# Mutating a minibinder against a bacterial hydroxylase domain

The binder covered a largely hydrophobic stretch of β-strands, with an adjoining N-terminal helix, on a bacterial aspartyl/asparaginyl/proline hydroxylase domain-containing protein. All structures and binding outcomes here were computed, and none was measured experimentally.

Target sequence: MSFLSAFAEEQGGELSRAKLVSLPPGHRVYPHIDRGEYYALRNRYHLVLQAGAGSWLKTADETVHMQEGELWWFDNKSIHEAFNGTDTDRIHFIFDLKPGATND

Starting 75-residue minibinder: MKINLSKLKAIRFLLNFISDLISEKEFLLILEQLKAEFPNSLFFQREGGDEEDSEETREEGYRILETIIERNKRR

Co-folded model of the target and the binder:
């Protein structure tokens, strides 16, 4: 995959998990931290494939609408939550990069 | 990397650099590239669901992506 491979190389990271994820209409992701060593060692990115205007991500200090066609990173090791207040599915392409071999 | 306004702007700068390449046409190209990965390496999951990587969830992800591509072509 040229986009994913190019971005991973630019970031100096090794691709780990990648998946499509839906947040159905009216559903929320309750406040949480992505816990454990897998997440501690990796940066999680979201490419927004489909999102309606009433879909939000809230972190400790910010509430943002992640728009279609945007690539996001946020600190998933800090508390965060999401809500899809629209009548369409929120679809994100989510992938994790583990920093390169010289990371400590 | 920790999130704060400076880091959010840095991420938006990266997206703006990629966004100078991301027109509707180039977004469609990225969507097609993602679709090509589904038979091999990508699968679909619902938030909070227990879906596992399988032939069925890969096929479902493929169909969802086709739908998104078709939607974007009609714009």
């Amino acid at each position: 995959m040229s986009f994913l491979s190019a971005f991973a190389e630019e970031q100096g990271g090794e691709l780990s998990r990648a998946k499509l994820v839906s947040l159905p209409p009216g559903h929320r992701v309750y406040p949480h931290i992505d816990r454990g060593e897998y997440y501690a060692l990796r940066n999680r990115y979201h490419l927004v494939l489909q999102a309606g205007a009433g879909s939000w991500l809230k972190t400790a200090d910010e509430t943002v609408h992640m728009q279609e066609g945007e690539l996001w990173w946020f600190d998933n090791k800090s508390i965060h939550e999401a809500f899809n207040g629209t009548d369409t599915d929120r679809i994100h392409f989510i992938f994790d990069l583990k920093p390169g071999a010289t990371n400590d | 990397m920790k999130i704060n306004l400076s880091k959010l702007k840095a991420i938006r700068f990266l997206l703006n650099f990629i966004s100078d390449l991301i027109s509707e046409k180039e977004f469609l190209l990225i969507l097609e590239q993602l679709k090509a990965e589904f038979p091999n390496s990508l699968f679909f999951q619902r938030e909070g669901g227990d879906e596992e990587d399988s032939e069925e969830t890969r096929e479902e992800g493929y169909r969802i992506l086709e739908t998104i591509i078709e939607r974007n072509k009609r714009r």

Each round mutated the incumbent, the best design so far. Residues belong to the binder unless labelled as the target's.

## Round 1: L34A

L34, in the first helix, rested against target L49 and F93. Under L34A, the predicted interaction was strongly disfavoured, and no reliable binding mode emerged. Alanine was probably too short to fill this hydrophobic site.

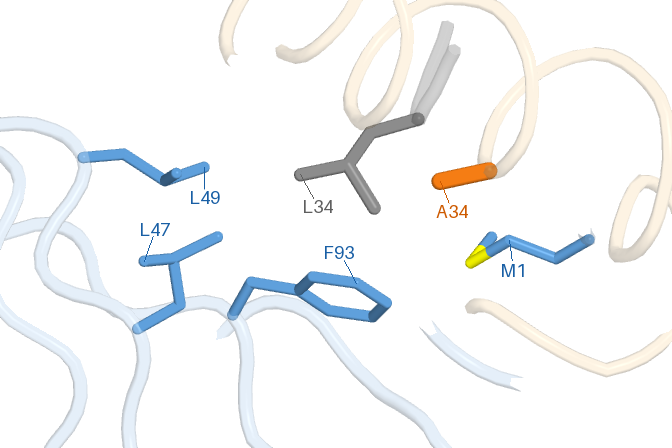
L34A near target L49 and F93, with the old side chain gray, the new one orange and target residues blue. Dashes in these pictures mark polar contacts in a single prediction; the text counts only contacts that most of the models share.

## Round 2: L34R+E37D+R71N

Besides L34, this changed E37, which hydrogen-bonded to the target M1 backbone, and R71, which engaged target Q50 and E68. The variant was predicted to bind far worse, with no dependable placement. Burying arginine was a plausible cause, although shortening either polar side chain could have contributed.

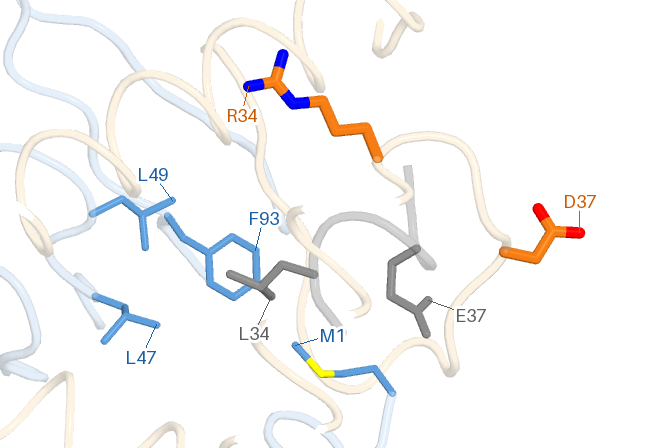
L34R and E37D near target M1, L49 and F93.

## Round 3: M1D+E47M+I64A

M1 had no stable contact, and I64 touched target I91. E47, in a loop, lay against target V21, L23 and V29 and formed a salt bridge with target R90. Predicted binding was much weaker, and the complex became uncertain. The lost charge and reduced packing could not be separated from the terminal change.

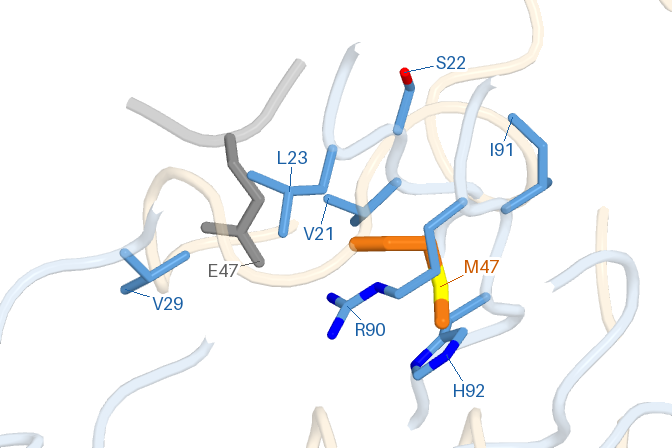
E47M near target V21, L23, V29 and R90.

## Round 4: I68T

I68, in the second helix, contacted target L49 and I91. I68T was modelled as a severely compromised binder without a settled position. Threonine keeps the β-branch, but its smaller size and hydroxyl probably suited these aliphatic neighbours poorly.

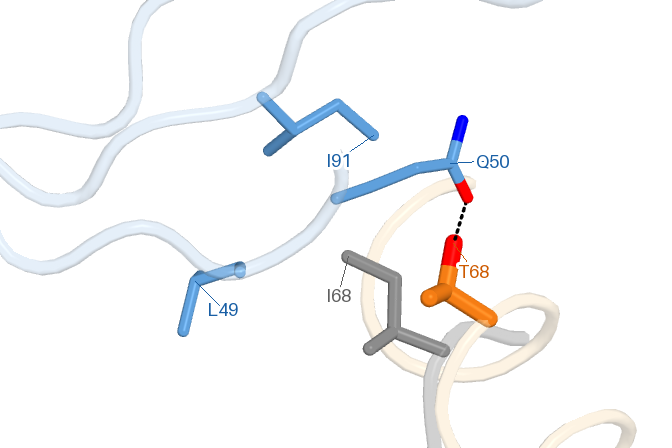
I68T near target L49 and I91.

## Round 5: L14I+F44W+R46E

L14 made no lasting contact. In the third strand, F44 covered target L20 and S22, and R46 grazed the same serine. The computed interaction was heavily disfavoured, leaving the docking unresolved. Tryptophan's bulk or the charge reversal might have disturbed the strand, but no mutation was isolated.

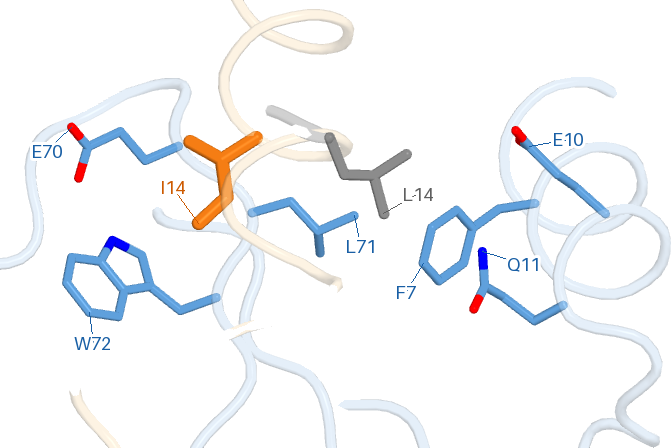
L14I near target F7, L71 and W72.

## Round 6: F27S

F27, in the first helix, lay over target L49 and G69. F27S was expected to bind far worse and had no trustworthy orientation. Glycine leaves room for a neighbouring ring, which serine probably could not fill.

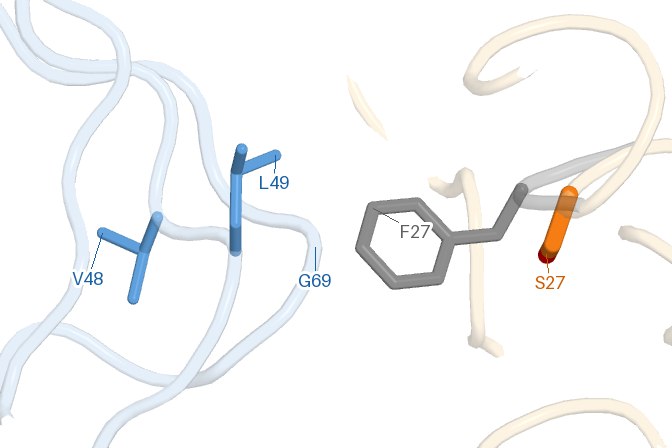
F27S near target L49 and G69.

## Round 7: M1L

The N-terminal methionine had no consistent target partner. Modelled binding after M1L was much weaker, with no convincing complex. The contacts did not explain this, and sensitivity to so mild a change suggested a fragile starting arrangement.

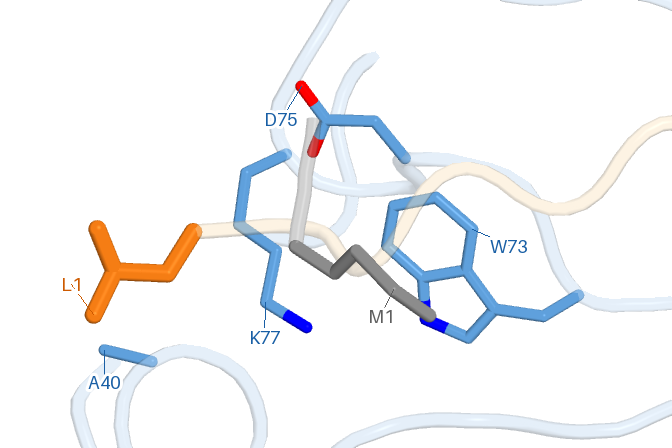
M1L near target W73 and D75.

## Round 8: L31Y

L31, in the first helix, leaned on target L49. L31Y was predicted to be a badly compromised binder and could not be placed reliably. Tyrosine may have been too large for a site shared with F27, L34 and I68.

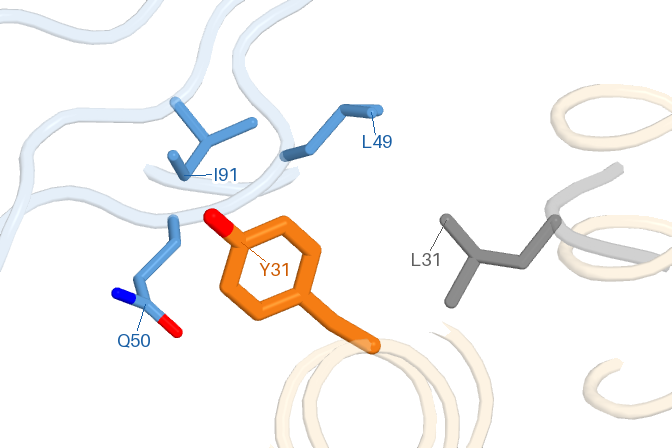
L31Y near target L49, Q50 and I91.

## Round 9: D20A

D20, in the second strand, had no regular contact with the target. Under D20A, the predicted interaction was favoured, and the variant became the incumbent.

A20 formed a backbone hydrogen bond with target L71, while L21 gained contact with target G69. Removing a carboxylate, which is costly to bury, probably let the strand pair with the target. Contacts elsewhere in the interface also shifted.

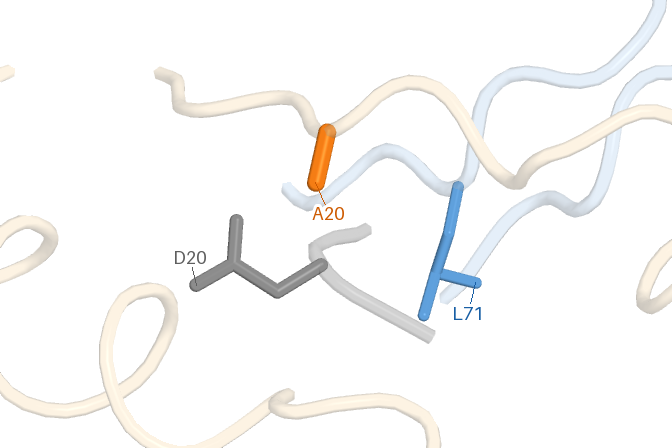
D20A beside target L71.

## Round 10: K9P+L31Q+L34P

K9, in the first strand, hydrogen-bonded to the target Q11 backbone, while L31 and L34 touched target L49 and F93, respectively. The variant was computed to bind far worse, its placement uncertain. Prolines can disrupt strands and helices, and glutamine added polarity to a hydrophobic patch, so any of these could have been responsible.

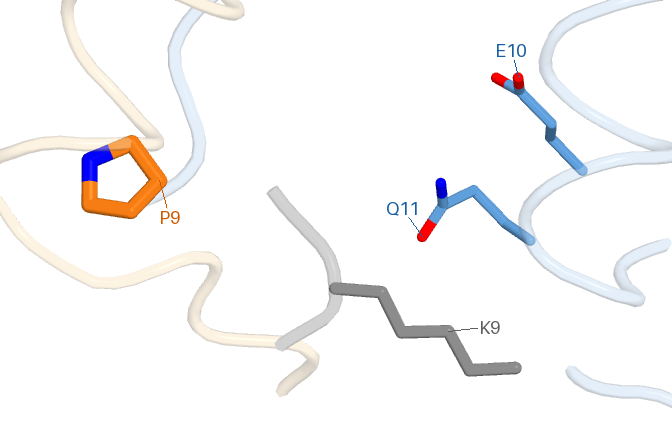
K9P near target E10 and Q11.

## Round 11: R71K

R71, in the second helix, now only hydrogen-bonded to target Q50. Predicted binding after R71K was stronger, and the mutation was carried forward alongside D20A. Lysine instead formed a salt bridge with target E68, perhaps because its shorter side chain positioned the positive charge better.

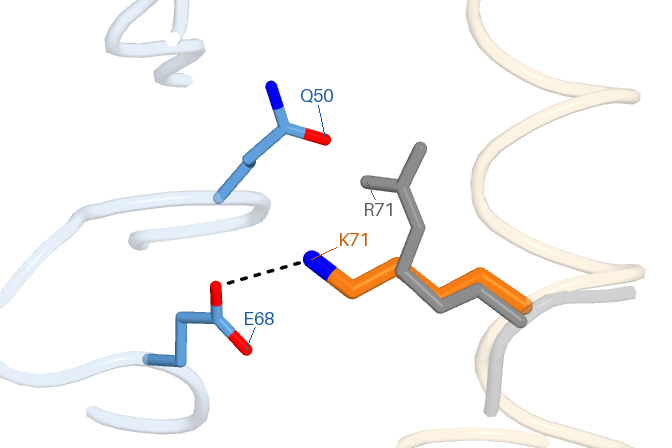
R71K near target Q50 and E68.

## Round 12: L15S

L15, in a loop, only brushed target W73. L15S was modelled as a poorer binder and was set aside.

The S15 backbone hydrogen-bonded to target E62, and N16 moved from target A60 and D75 to target T59 and E62. L21 lost its contact with target G69. The rearranged loop apparently gave up more than it gained.

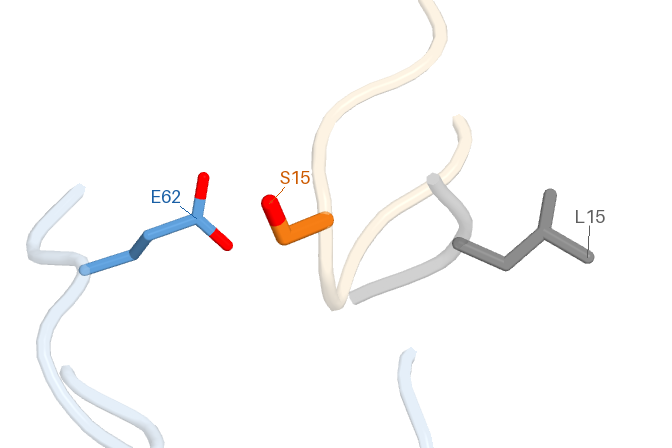
L15S beside target E62.

## Round 13: R12V

R12, in the first strand, had originally contacted target E70 and W72 but had no steady partner in the incumbent. Under R12V, the computed interaction was sharply disfavoured, and no credible binding mode remained. Interface contacts offered no explanation.

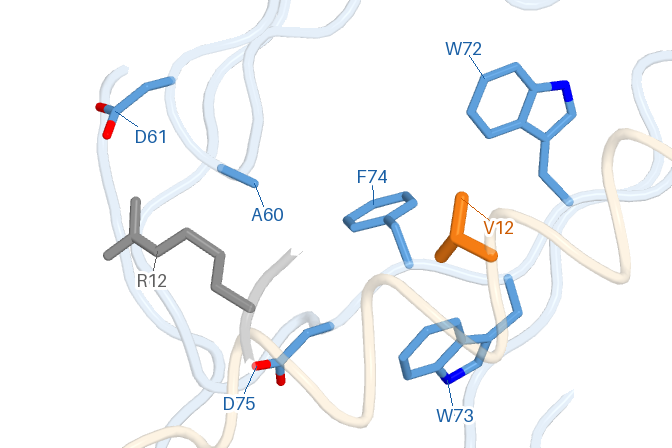
R12V near target W72, W73 and D75.

## Round 14: L15S+S19Y+F43Y

L15 skimmed target W73, and S19, in the second strand, touched target W72. F43, in a loop, lay against target K19 and shared a backbone hydrogen bond with target L20. The variant was predicted to bind better, and all three mutations entered the incumbent.

Y19 spanned target E70 and W72, Y43 kept the phenylalanine's contacts, and S15 again bonded to target E62. L5 gained target F7, and L14 gained target E62 and W72, although the contacts lost in round 12 were lost again. Since L15S alone had fared worse, the benefit presumably required one or both tyrosines. The broader coverage by Y19 was a plausible but unproven cause.

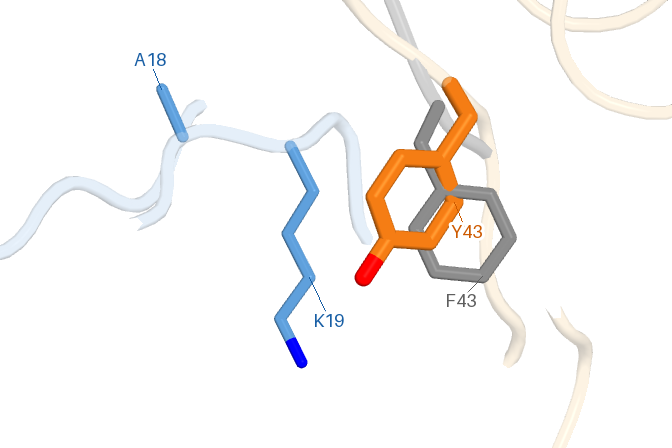
F43Y near target A18 and K19.

## Round 15: R46I

R46 lightly touched target V21, S22 and P24. Modelled binding after R46I was weaker. Isoleucine settled against target P24, and small gains appeared near the target's N-terminus, but F38 left target L20. The added hydrophobic contact may not have compensated for that shift.

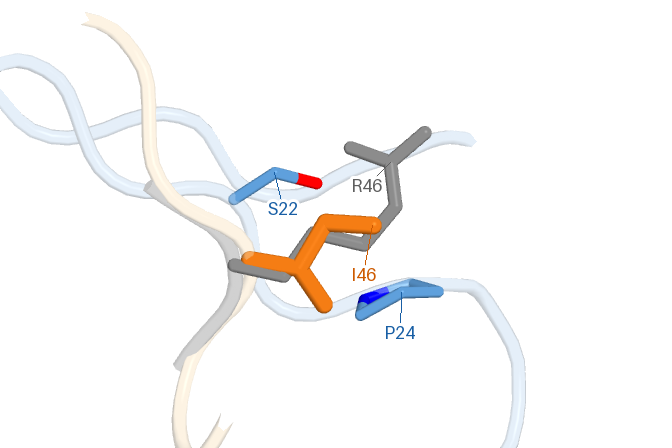
R46I near target S22 and P24.

## Round 16: E47G

E47 still lay against target V21, L23 and V29, now without its salt bridge. E47G was predicted to be a greatly compromised binder.

Glycine preserved the backbone hydrogen bond to target S22 but lost all the side-chain packing. L14 also left target E62, and I22 lost its packing against target G69. Glutamate's methylene groups probably provided useful coverage, and glycine may also have loosened the loop.

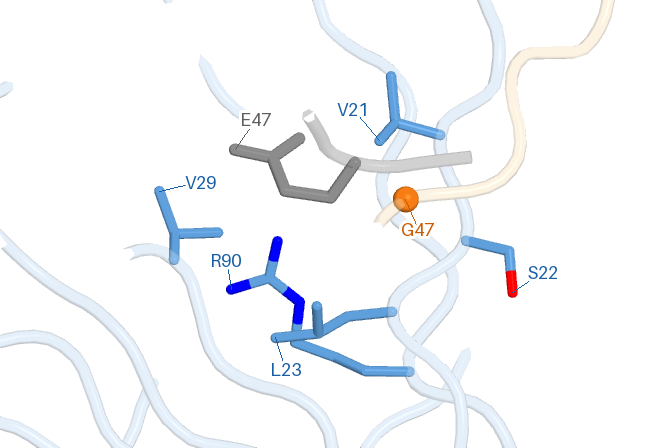
E47G near target V21, S22, L23 and V29.

## Round 17: G61A

G61, in the second helix, made only marginal contact with target L20. Under G61A, the predicted interaction was essentially unaffected, and the incumbent stayed. The new methyl group reached target L20, while F38 moved from there to target L4 and L15, and L14 left target E62. Gains and losses apparently cancelled.

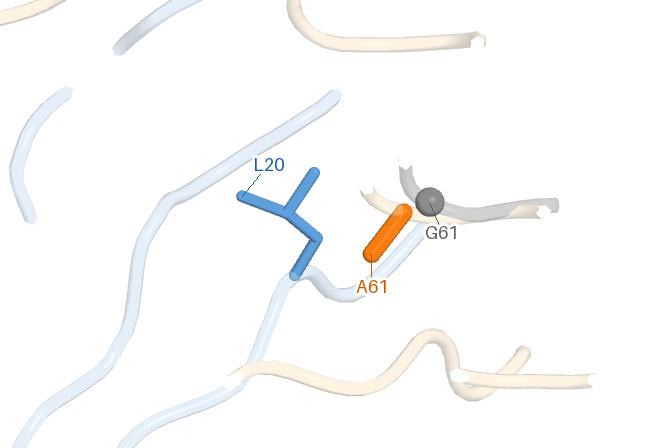
G61A beside target L20.

## The resulting design

The best design was L15S+S19Y+D20A+F43Y+R71K. It had a confidently modelled interface and was predicted to bind far better than the start.

Final sequence: MKINLSKLKAIRFLSNFIYALISEKEFLLILEQLKAEFPNSLYFQREGGDEEDSEETREEGYRILETIIEKNKRR

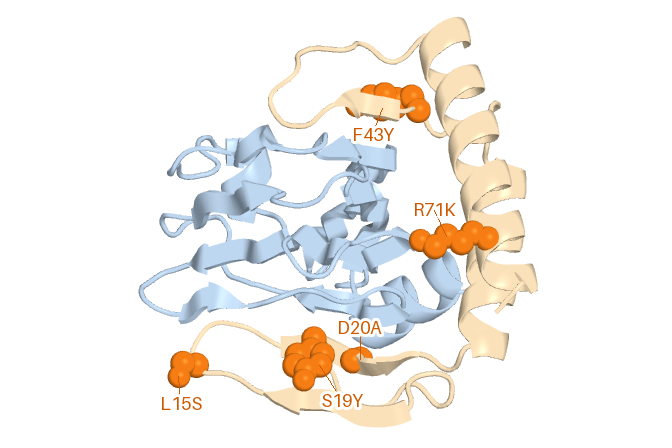
The final complex, with the target pale blue, the binder pale orange and side chains differing from the start as orange spheres.

## What the target wants

The predictions favoured well-fitted hydrophobic side chains around target L49, I91 and F93: phenylalanine at binder position 27, leucines at 31 and 34, and isoleucine at 68. Shrinking, enlarging or adding polarity here fared poorly, although the seemingly fragile starting design may have exaggerated those penalties.

They also favoured backbone pairing along two target strands. I18, A20 and I22 paired with target W73, L71 and G69, with alanine preferred over aspartate at position 20. Y43, Q45 and E47 paired with target L20 and S22, and position 47 appeared to need a side chain long enough to cover target V21, L23 and V29.

Aromatic F17 and Y19 covered target W72 in the final model, though neither was tested alone. Lysine was preferred over arginine at 71, even if R75 ultimately held the salt bridge to target E68. The predictions argued against isoleucine at 46, serine at 15 without the accompanying tyrosines, and assuming that residues without steady contacts, as M1 and R12 were when mutated, are free to change.